# Reading a minibinder's interface with a DUF3887 protein

The target is a DUF3887 domain-containing protein from Uliginosibacterium, and the starting design is a 67-residue helical minibinder.

Target sequence: MRKWIALLALACLLGACTPPVNPDEAEHAVPAFHLAMIEGDFAGIYQRAAPALREAQAQAEFVAGLQKIRARLGEVRGAERMTTTVDGRRATLTYITAYANGAAREEFVIVQEEGQAPQLLRYRLLEPQIP

Starting binder: QSSSERMAELKDELRRYLQEAGTREEFVDIYFQFTAEFPLESEENKELFAVFIKGFREFRASLEAQQ

The binder sits mainly on its second and third helices. Helix 2 lies against the target's helical stretch around H28, P31 and L35. Helix 3 reaches the target's L35, I38 and E39, and also its segment from E75 to A79, which the binder loop between these helices touches too.

Nothing here is measured: the structures are computed, and each effect on binding is a call based on how a model rates the predicted interface. Every trial makes substitutions in the reference, the best binder so far, which carries forward unless a variant beats it.

## The loop and helix 3

Problem 1: Binder A36 grazes target R81, L40 rests on target G78, A79, I96 and A98, and F56 covers target L35, I38 and E39. What does A36->R/L40->M/F56->Y do?

Solution: It is predicted to diminish binding. R36 gains a salt bridge to target E27 but sits near the like charge of target R81. M40 trades target G78 for T97, while Y56 hydrogen-bonds to target E39 and leaves I38. The new polar contacts may not repay the charge repulsion and altered packing.

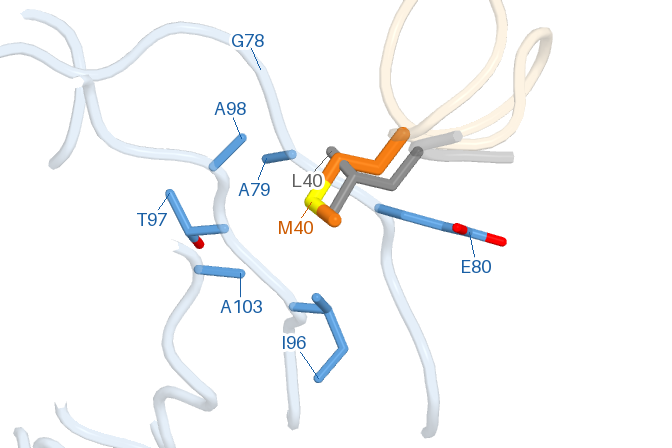
Binder L40->M near target G78, A79, E80 and I96 to A98, with the old side chain gray, the new one orange and target residues blue. Dashes in these pictures mark polar contacts in a single prediction; the discussion ignores those that don't recur across predictions.

Problem 2: Binder I53 leans on target I38, alongside the contacts of binder F56 with target L35, I38 and E39. How does I53->A/F56->L fare?

Solution: Predicted binding diminishes sharply, and the model cannot place the binder with confidence. Both side chains shrink, probably leaving the target's hydrophobic patch poorly covered.

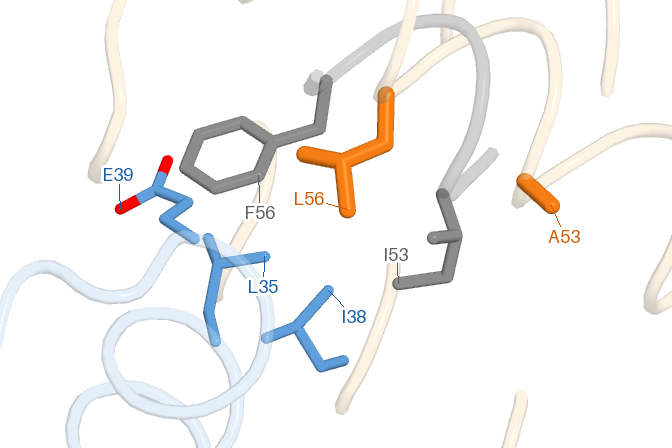
Binder F56->L and I53->A with target L35, I38 and E39.

Problem 3: Binder F27 brushes target L35, F49 lies along target V76, R77 and G78, and F56 is on the L35 patch. What follows from F27->I/F49->R/F56->V?

Solution: The trio is predicted to diminish binding greatly, with no reliable docking. Aromatic surface disappears at each site, and R49 may also be repelled by target R77.

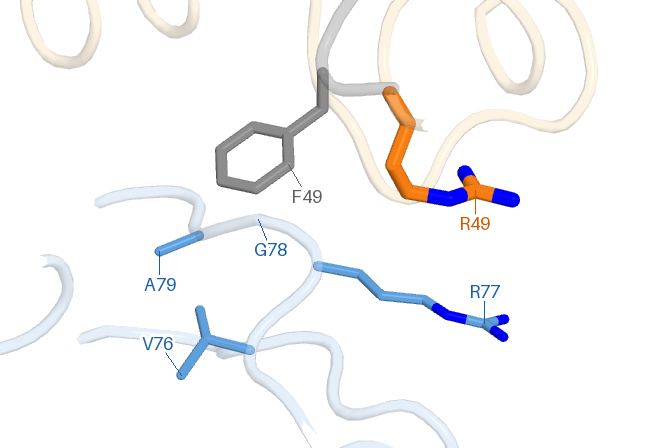
Binder F49->R beside target V76 to A79.

## Around the target's P31, E39 and G78

Problem 4: Binder F32 contacts target E27, H28, P31 and R81, and binder R60 forms a salt bridge with target E39. What about F32->Y/R60->E?

Solution: A steep drop in binding is predicted, and the pose becomes uncertain. E60 would face another acid in target E39, and tyrosine may crowd position 32. Either could be responsible.

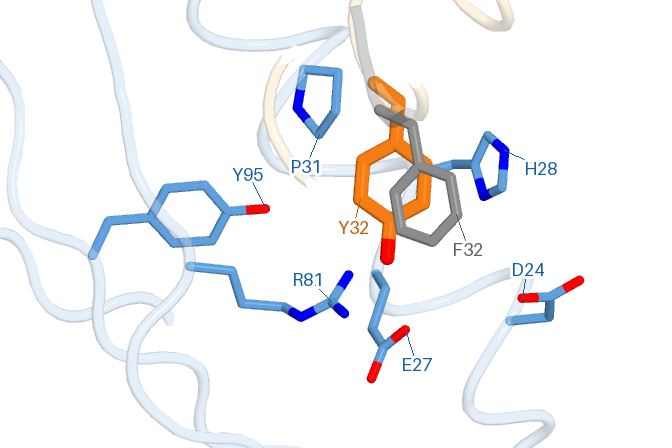
Binder F32->Y among target D24, E27, H28, P31, R81 and Y95.

Problem 5: Binder R6 has no lasting target contact, F49 lines target V76 to G78, and R60 pairs with target E39. Where does R6->Q/F49->Y/R60->L lead?

Solution: It is predicted to boost binding, and this variant becomes the reference. In a shifted pose, Y49 stays on target G78 and hydrogen-bonds to the backbone of target A79. L60 rests against target E39 without a salt bridge, and Q6 just reaches target R2. Adding a hydrogen bond while keeping the ring plausibly helps, though no substitution is tested alone.

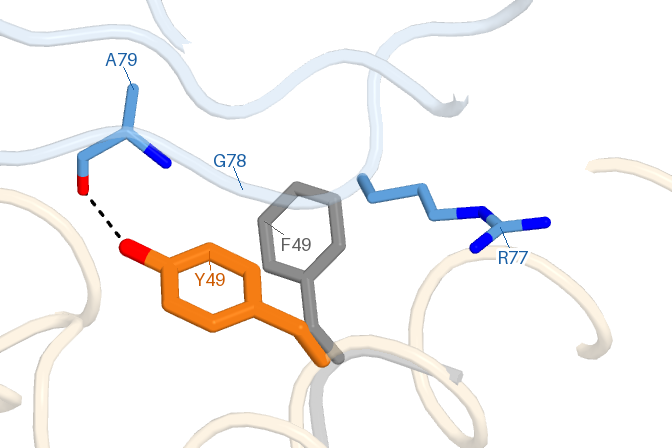
Binder F49->Y next to target R77, G78 and A79.

Problem 6: Binder L10 touches target L7, F34 skims target A79, and Y49 holds target G78 and the A79 backbone. What happens with L10->H/F34->Y/Y49->T?

Solution: Binding is predicted to diminish severely. The binder takes a different pose, in which none of the new residues keeps a steady target contact. Threonine is probably too short for its hydroxyl to replace tyrosine's.

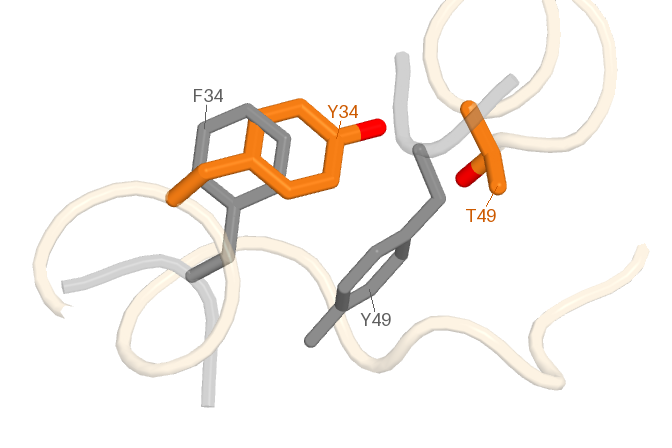
Close-up of binder Y49->T and F34->Y.

## The flanks of the hydrophobic patch

Problem 7: Binder Q6 grazes target R2, R24 forms a salt bridge with target E39, and L40 nestles among target G78 to E80, I96 and A98. How does Q6->W/R24->N/L40->Y compare?

Solution: It is expected to diminish binding heavily, and no trustworthy pose emerges. Asparagine cannot keep the salt bridge, and tyrosine may be too bulky for the loop's niche.

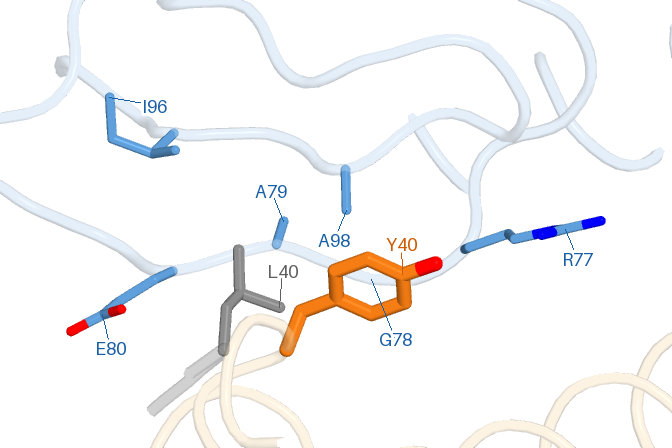
Binder L40->Y with target R77 to E80, I96 and A98.

Problem 8: Binder F52 sits on target L35, I53 on target I38 and R77, and F56 on target L35 and I38. What comes of F52->W/I53->L/F56->E?

Solution: The prediction is greatly diminished binding, without a dependable placement. E56 would put an acid on a hydrophobic patch near target E39, a likely penalty, while the other substitutions reshape the packing beside it.

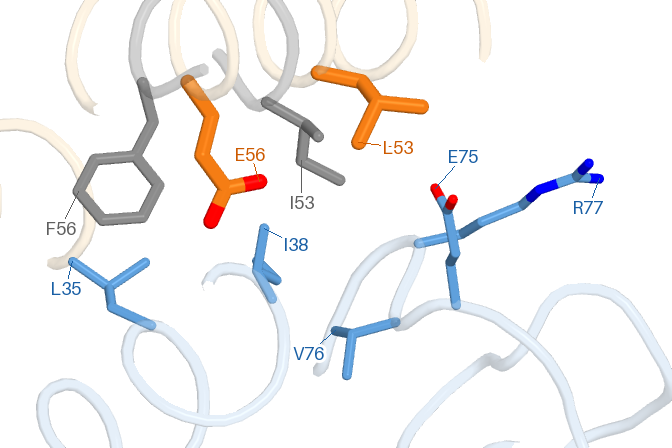
Binder F56->E and I53->L near target L35, I38 and E75 to R77.

## Along the target's strand from R77 to R81

Problem 9: Binder Q6 lightly touches target R2, S42 has no steady partner, and Y49 meets target G78 and A79. What is the effect of Q6->R/S42->Q/Y49->H?

Solution: Modelled binding diminishes markedly. H49 lies on target G78 and A79 but lacks the backbone hydrogen bond, and R6 and Q42 find no lasting partner. Binder Y31 also loses target H34, and binder L40 loses target I96. Histidine's shorter reach may loosen the surrounding fit.

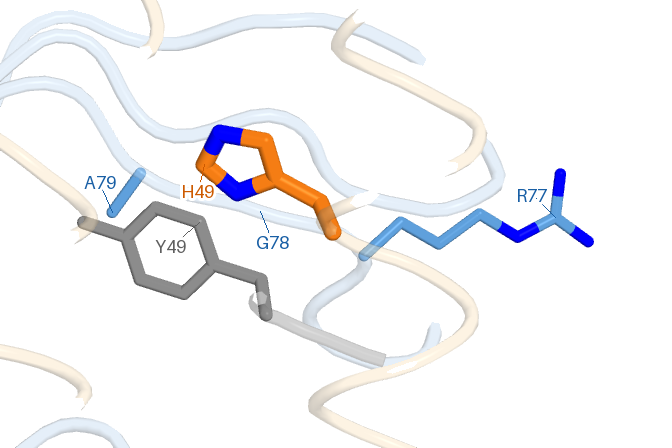
Binder Y49->H alongside target R77, G78 and A79.

Problem 10: Binder A36 only brushes target R81, and S42 makes no regular contact. What does A36->D/S42->Q bring?

Solution: This pair is predicted to diminish binding substantially. Neither new residue engages the target. The pose shifts, binder Y31 and T35 lose their hydrogen bonds to target H34 and R81, and binder R24 nears the like charge of target R48. The contacts do not explain why it moves.

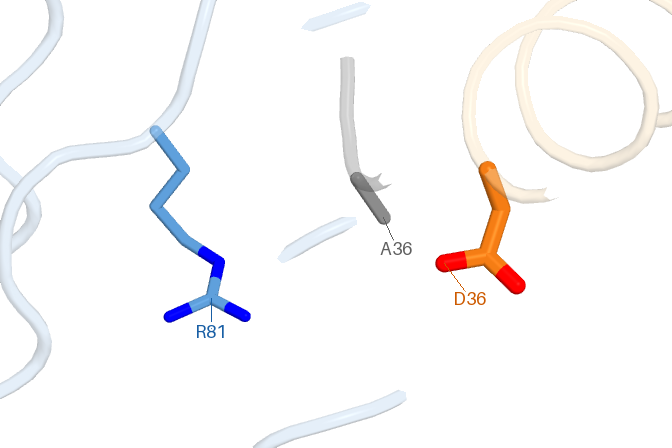
Binder A36->D near target R81.

Problem 11: Binder F27 skims target L35, T35 touches target A79 and Y95 and bonds backbone to backbone with target R81, and Y49 bonds to target A79. How does F27->V/T35->V/Y49->H turn out?

Solution: A large loss of binding is predicted. In the shifted pose, V27 still skims target L35, V35 only grazes target A79 to R81, and H49 keeps just target G78. Losing hydrogen bonds to the strand, and binder Y31's bond to target H34, probably leaves the binder poorly anchored.

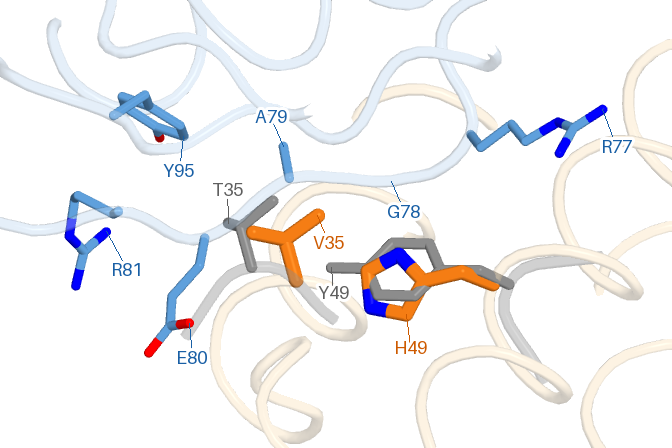
Binder T35->V and Y49->H with target R77 to R81 and Y95.

Problem 12: Binder F27 is at the edge of target L35, F38 rests on target A6, and Y49 is on target G78 and A79. And F27->T/F38->V/Y49->R?

Solution: Predicted binding diminishes drastically, with no convincing pose. As in trial 3, aromatic rings are removed and arginine arrives near target R77. Poorer packing and repulsion could both contribute.

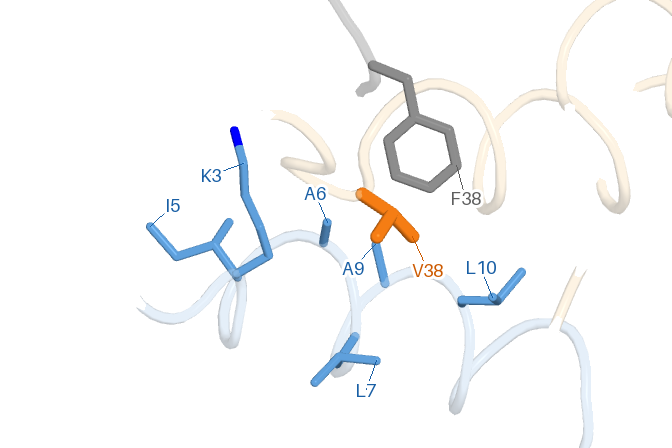
Binder F38->V by target K3, I5, A6, L7, A9 and L10.

## The charged rim

Problem 13: Binder R24 pairs with target E39, E37 has no steady contact, and I53 lies against target I38 and R77. What results from R24->K/E37->K/I53->E?

Solution: These are predicted to diminish binding strongly, leaving the placement unresolved. Glutamate likely suits target I38 poorly despite the nearby R77, and lysine may not reproduce arginine's hydrogen-bond geometry.

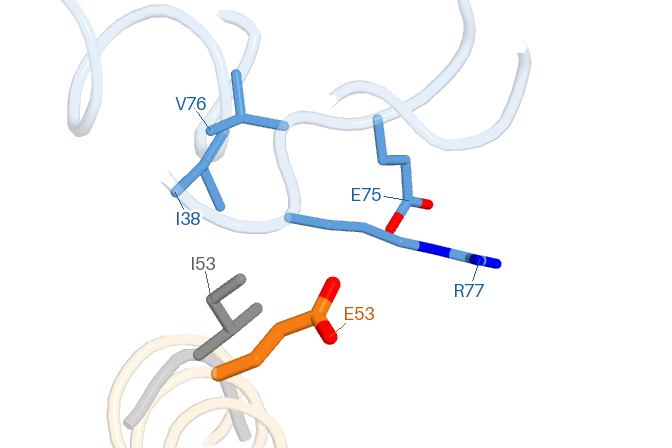
Binder I53->E facing target I38 and E75 to R77.

Problem 14: Binder F32 lies among target E27, H28, P31 and R81, while N45 has no lasting contact in the reference. What does F32->N/N45->E change?

Solution: The pair is predicted to boost binding and is carried forward as the reference. The binder adopts a different pose, with N32 against target H28 and hydrogen-bonded to its backbone. E45 forms a salt bridge with target R81, despite being near the acidic target E27. This polar edge may prefer polar partners to a large ring, although the two effects cannot be separated.

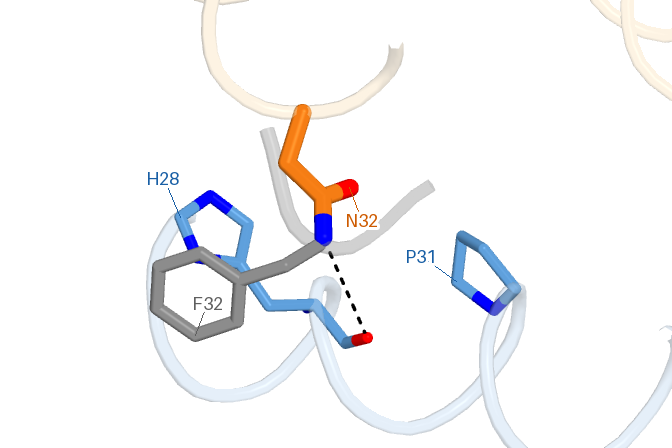
Binder F32->N beside target H28 and P31.

Problem 15: Binder R24 now forms salt bridges with target E39 and D41, and E45 with target R81. Binder Y49 touches target P31, G78 and A79 and hydrogen-bonds to target H34. What about R24->Q/E45->K/Y49->H?

Solution: Computed binding diminishes steeply, and the docking is unreliable. Q24 gives up its charge, K45 would confront target R81, and H49 may fall short of target H34. Any of these could account for it.

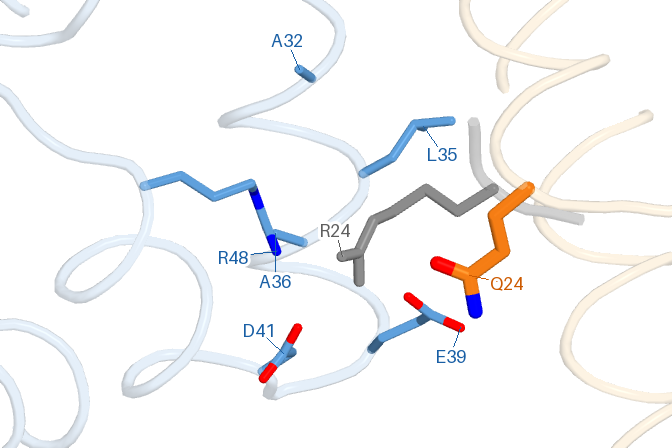
Binder R24->Q with target A32, L35, A36, E39, D41 and R48.

Problem 16: Binder S42 hydrogen-bonds to target E80. Binder R57 touches target I38 and forms a salt bridge with target E75, close to the positive target R77. How does S42->Q/R57->Q fare?

Solution: Binding is predicted to stay about the same, so the reference stands. Q42 keeps the bond to target E80 and adds one to the target's R81 backbone. Q57 stays on target I38 and hydrogen-bonds to target E75 and the V76 backbone. New hydrogen bonds and less repulsion may offset the lost salt bridge. Both earlier variants with Q42 did badly in prediction, so its partners or the pose probably matter.

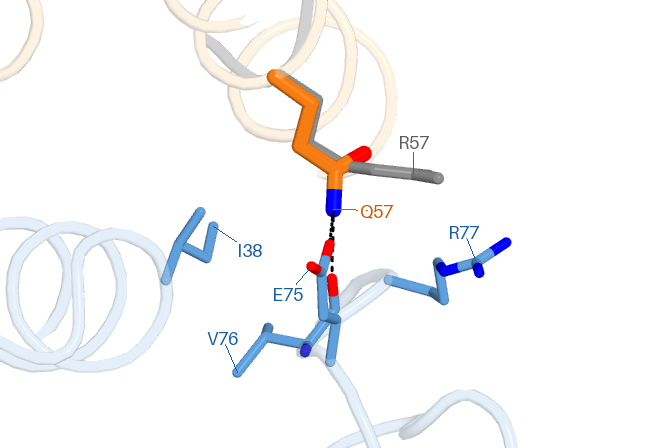
Binder R57->Q near target I38 and E75 to R77.

## The target's helical face

Problem 17: Binder D12 makes no steady target contact, and Y31 rests on target P31. What follows from D12->S/Y31->F?

Solution: It is predicted to diminish binding sharply, with no well-defined pose. The contacts do not explain this, since phenylalanine keeps the ring and Y31 has no hydrogen bond to the target in this reference.

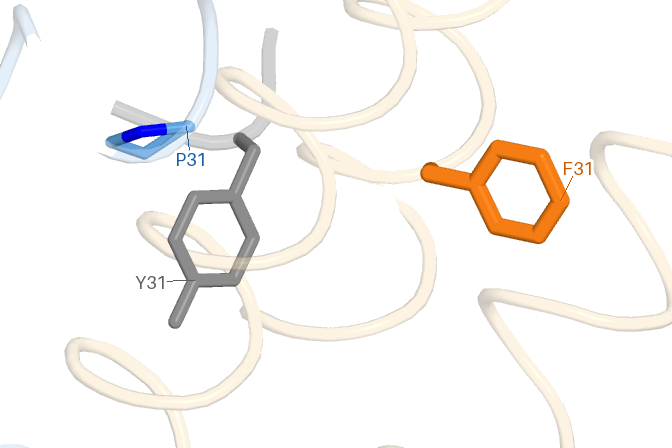
Binder Y31->F with target P31.

Problem 18: Binder A36 and E37 lack steady partners, while F52 covers target P31 and L35. What does A36->D/E37->A/F52->L do?

Solution: Binding is expected to diminish greatly, and the binder has no settled placement. Leucine may cover the hydrophobic surface less well, and D36 could be unwelcome near the target's acidic D24, E25 and E27.

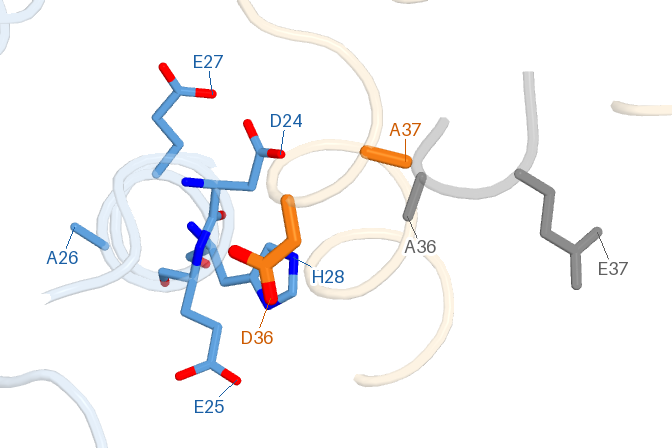
Binder A36->D and E37->A near target D24 to H28.

## The whole interface

The best design comes from trial 14 and differs from the start by R6->Q/F32->N/N45->E/F49->Y/R60->L. It is predicted to bind better than the start, with a confidently modelled interface.

Final binder: QSSSEQMAELKDELRRYLQEAGTREEFVDIYNQFTAEFPLESEEEKELYAVFIKGFREFLASLEAQQ

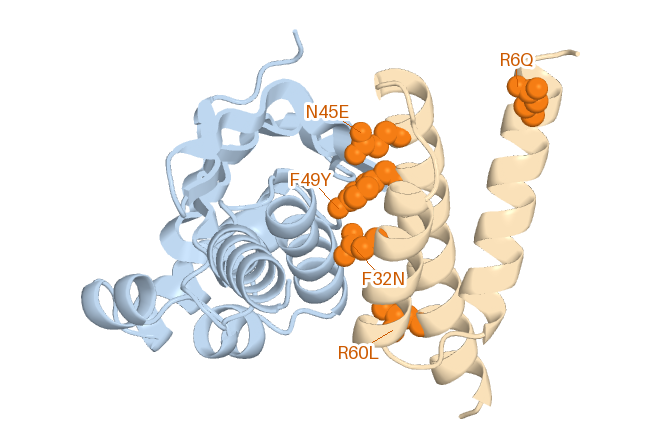
The final complex, with the target pale blue, the binder pale orange and side chains that differ from the start as orange spheres.

What does this target want? The predictions favor hydrophobic cover over its P31, L35 and I38, supplied by binder V28, Y31, F52, I53 and F56. They favor tyrosine at binder position 49, lying on target P31, G78 and A79 with a hydrogen bond to H34.

Around that center, they favor matched polar partners: binder R24 for target E39 and D41, E45 for target R81, K46 for target E80, and a small amide at position 32 for the target's H28 backbone. Binder position 60 accepts leucine against target E39, and positions 42 and 57 tolerate glutamine together in the final pose.

Since substitutions always come in groups, the warnings are inferences. The predictions argue against shrinking or charging binder positions 53 and 56, swapping F52 or Y31, putting histidine, threonine or arginine at 49, and replacing R24. They also disfavor a charge at 36, an acid at 60 and a base at 45.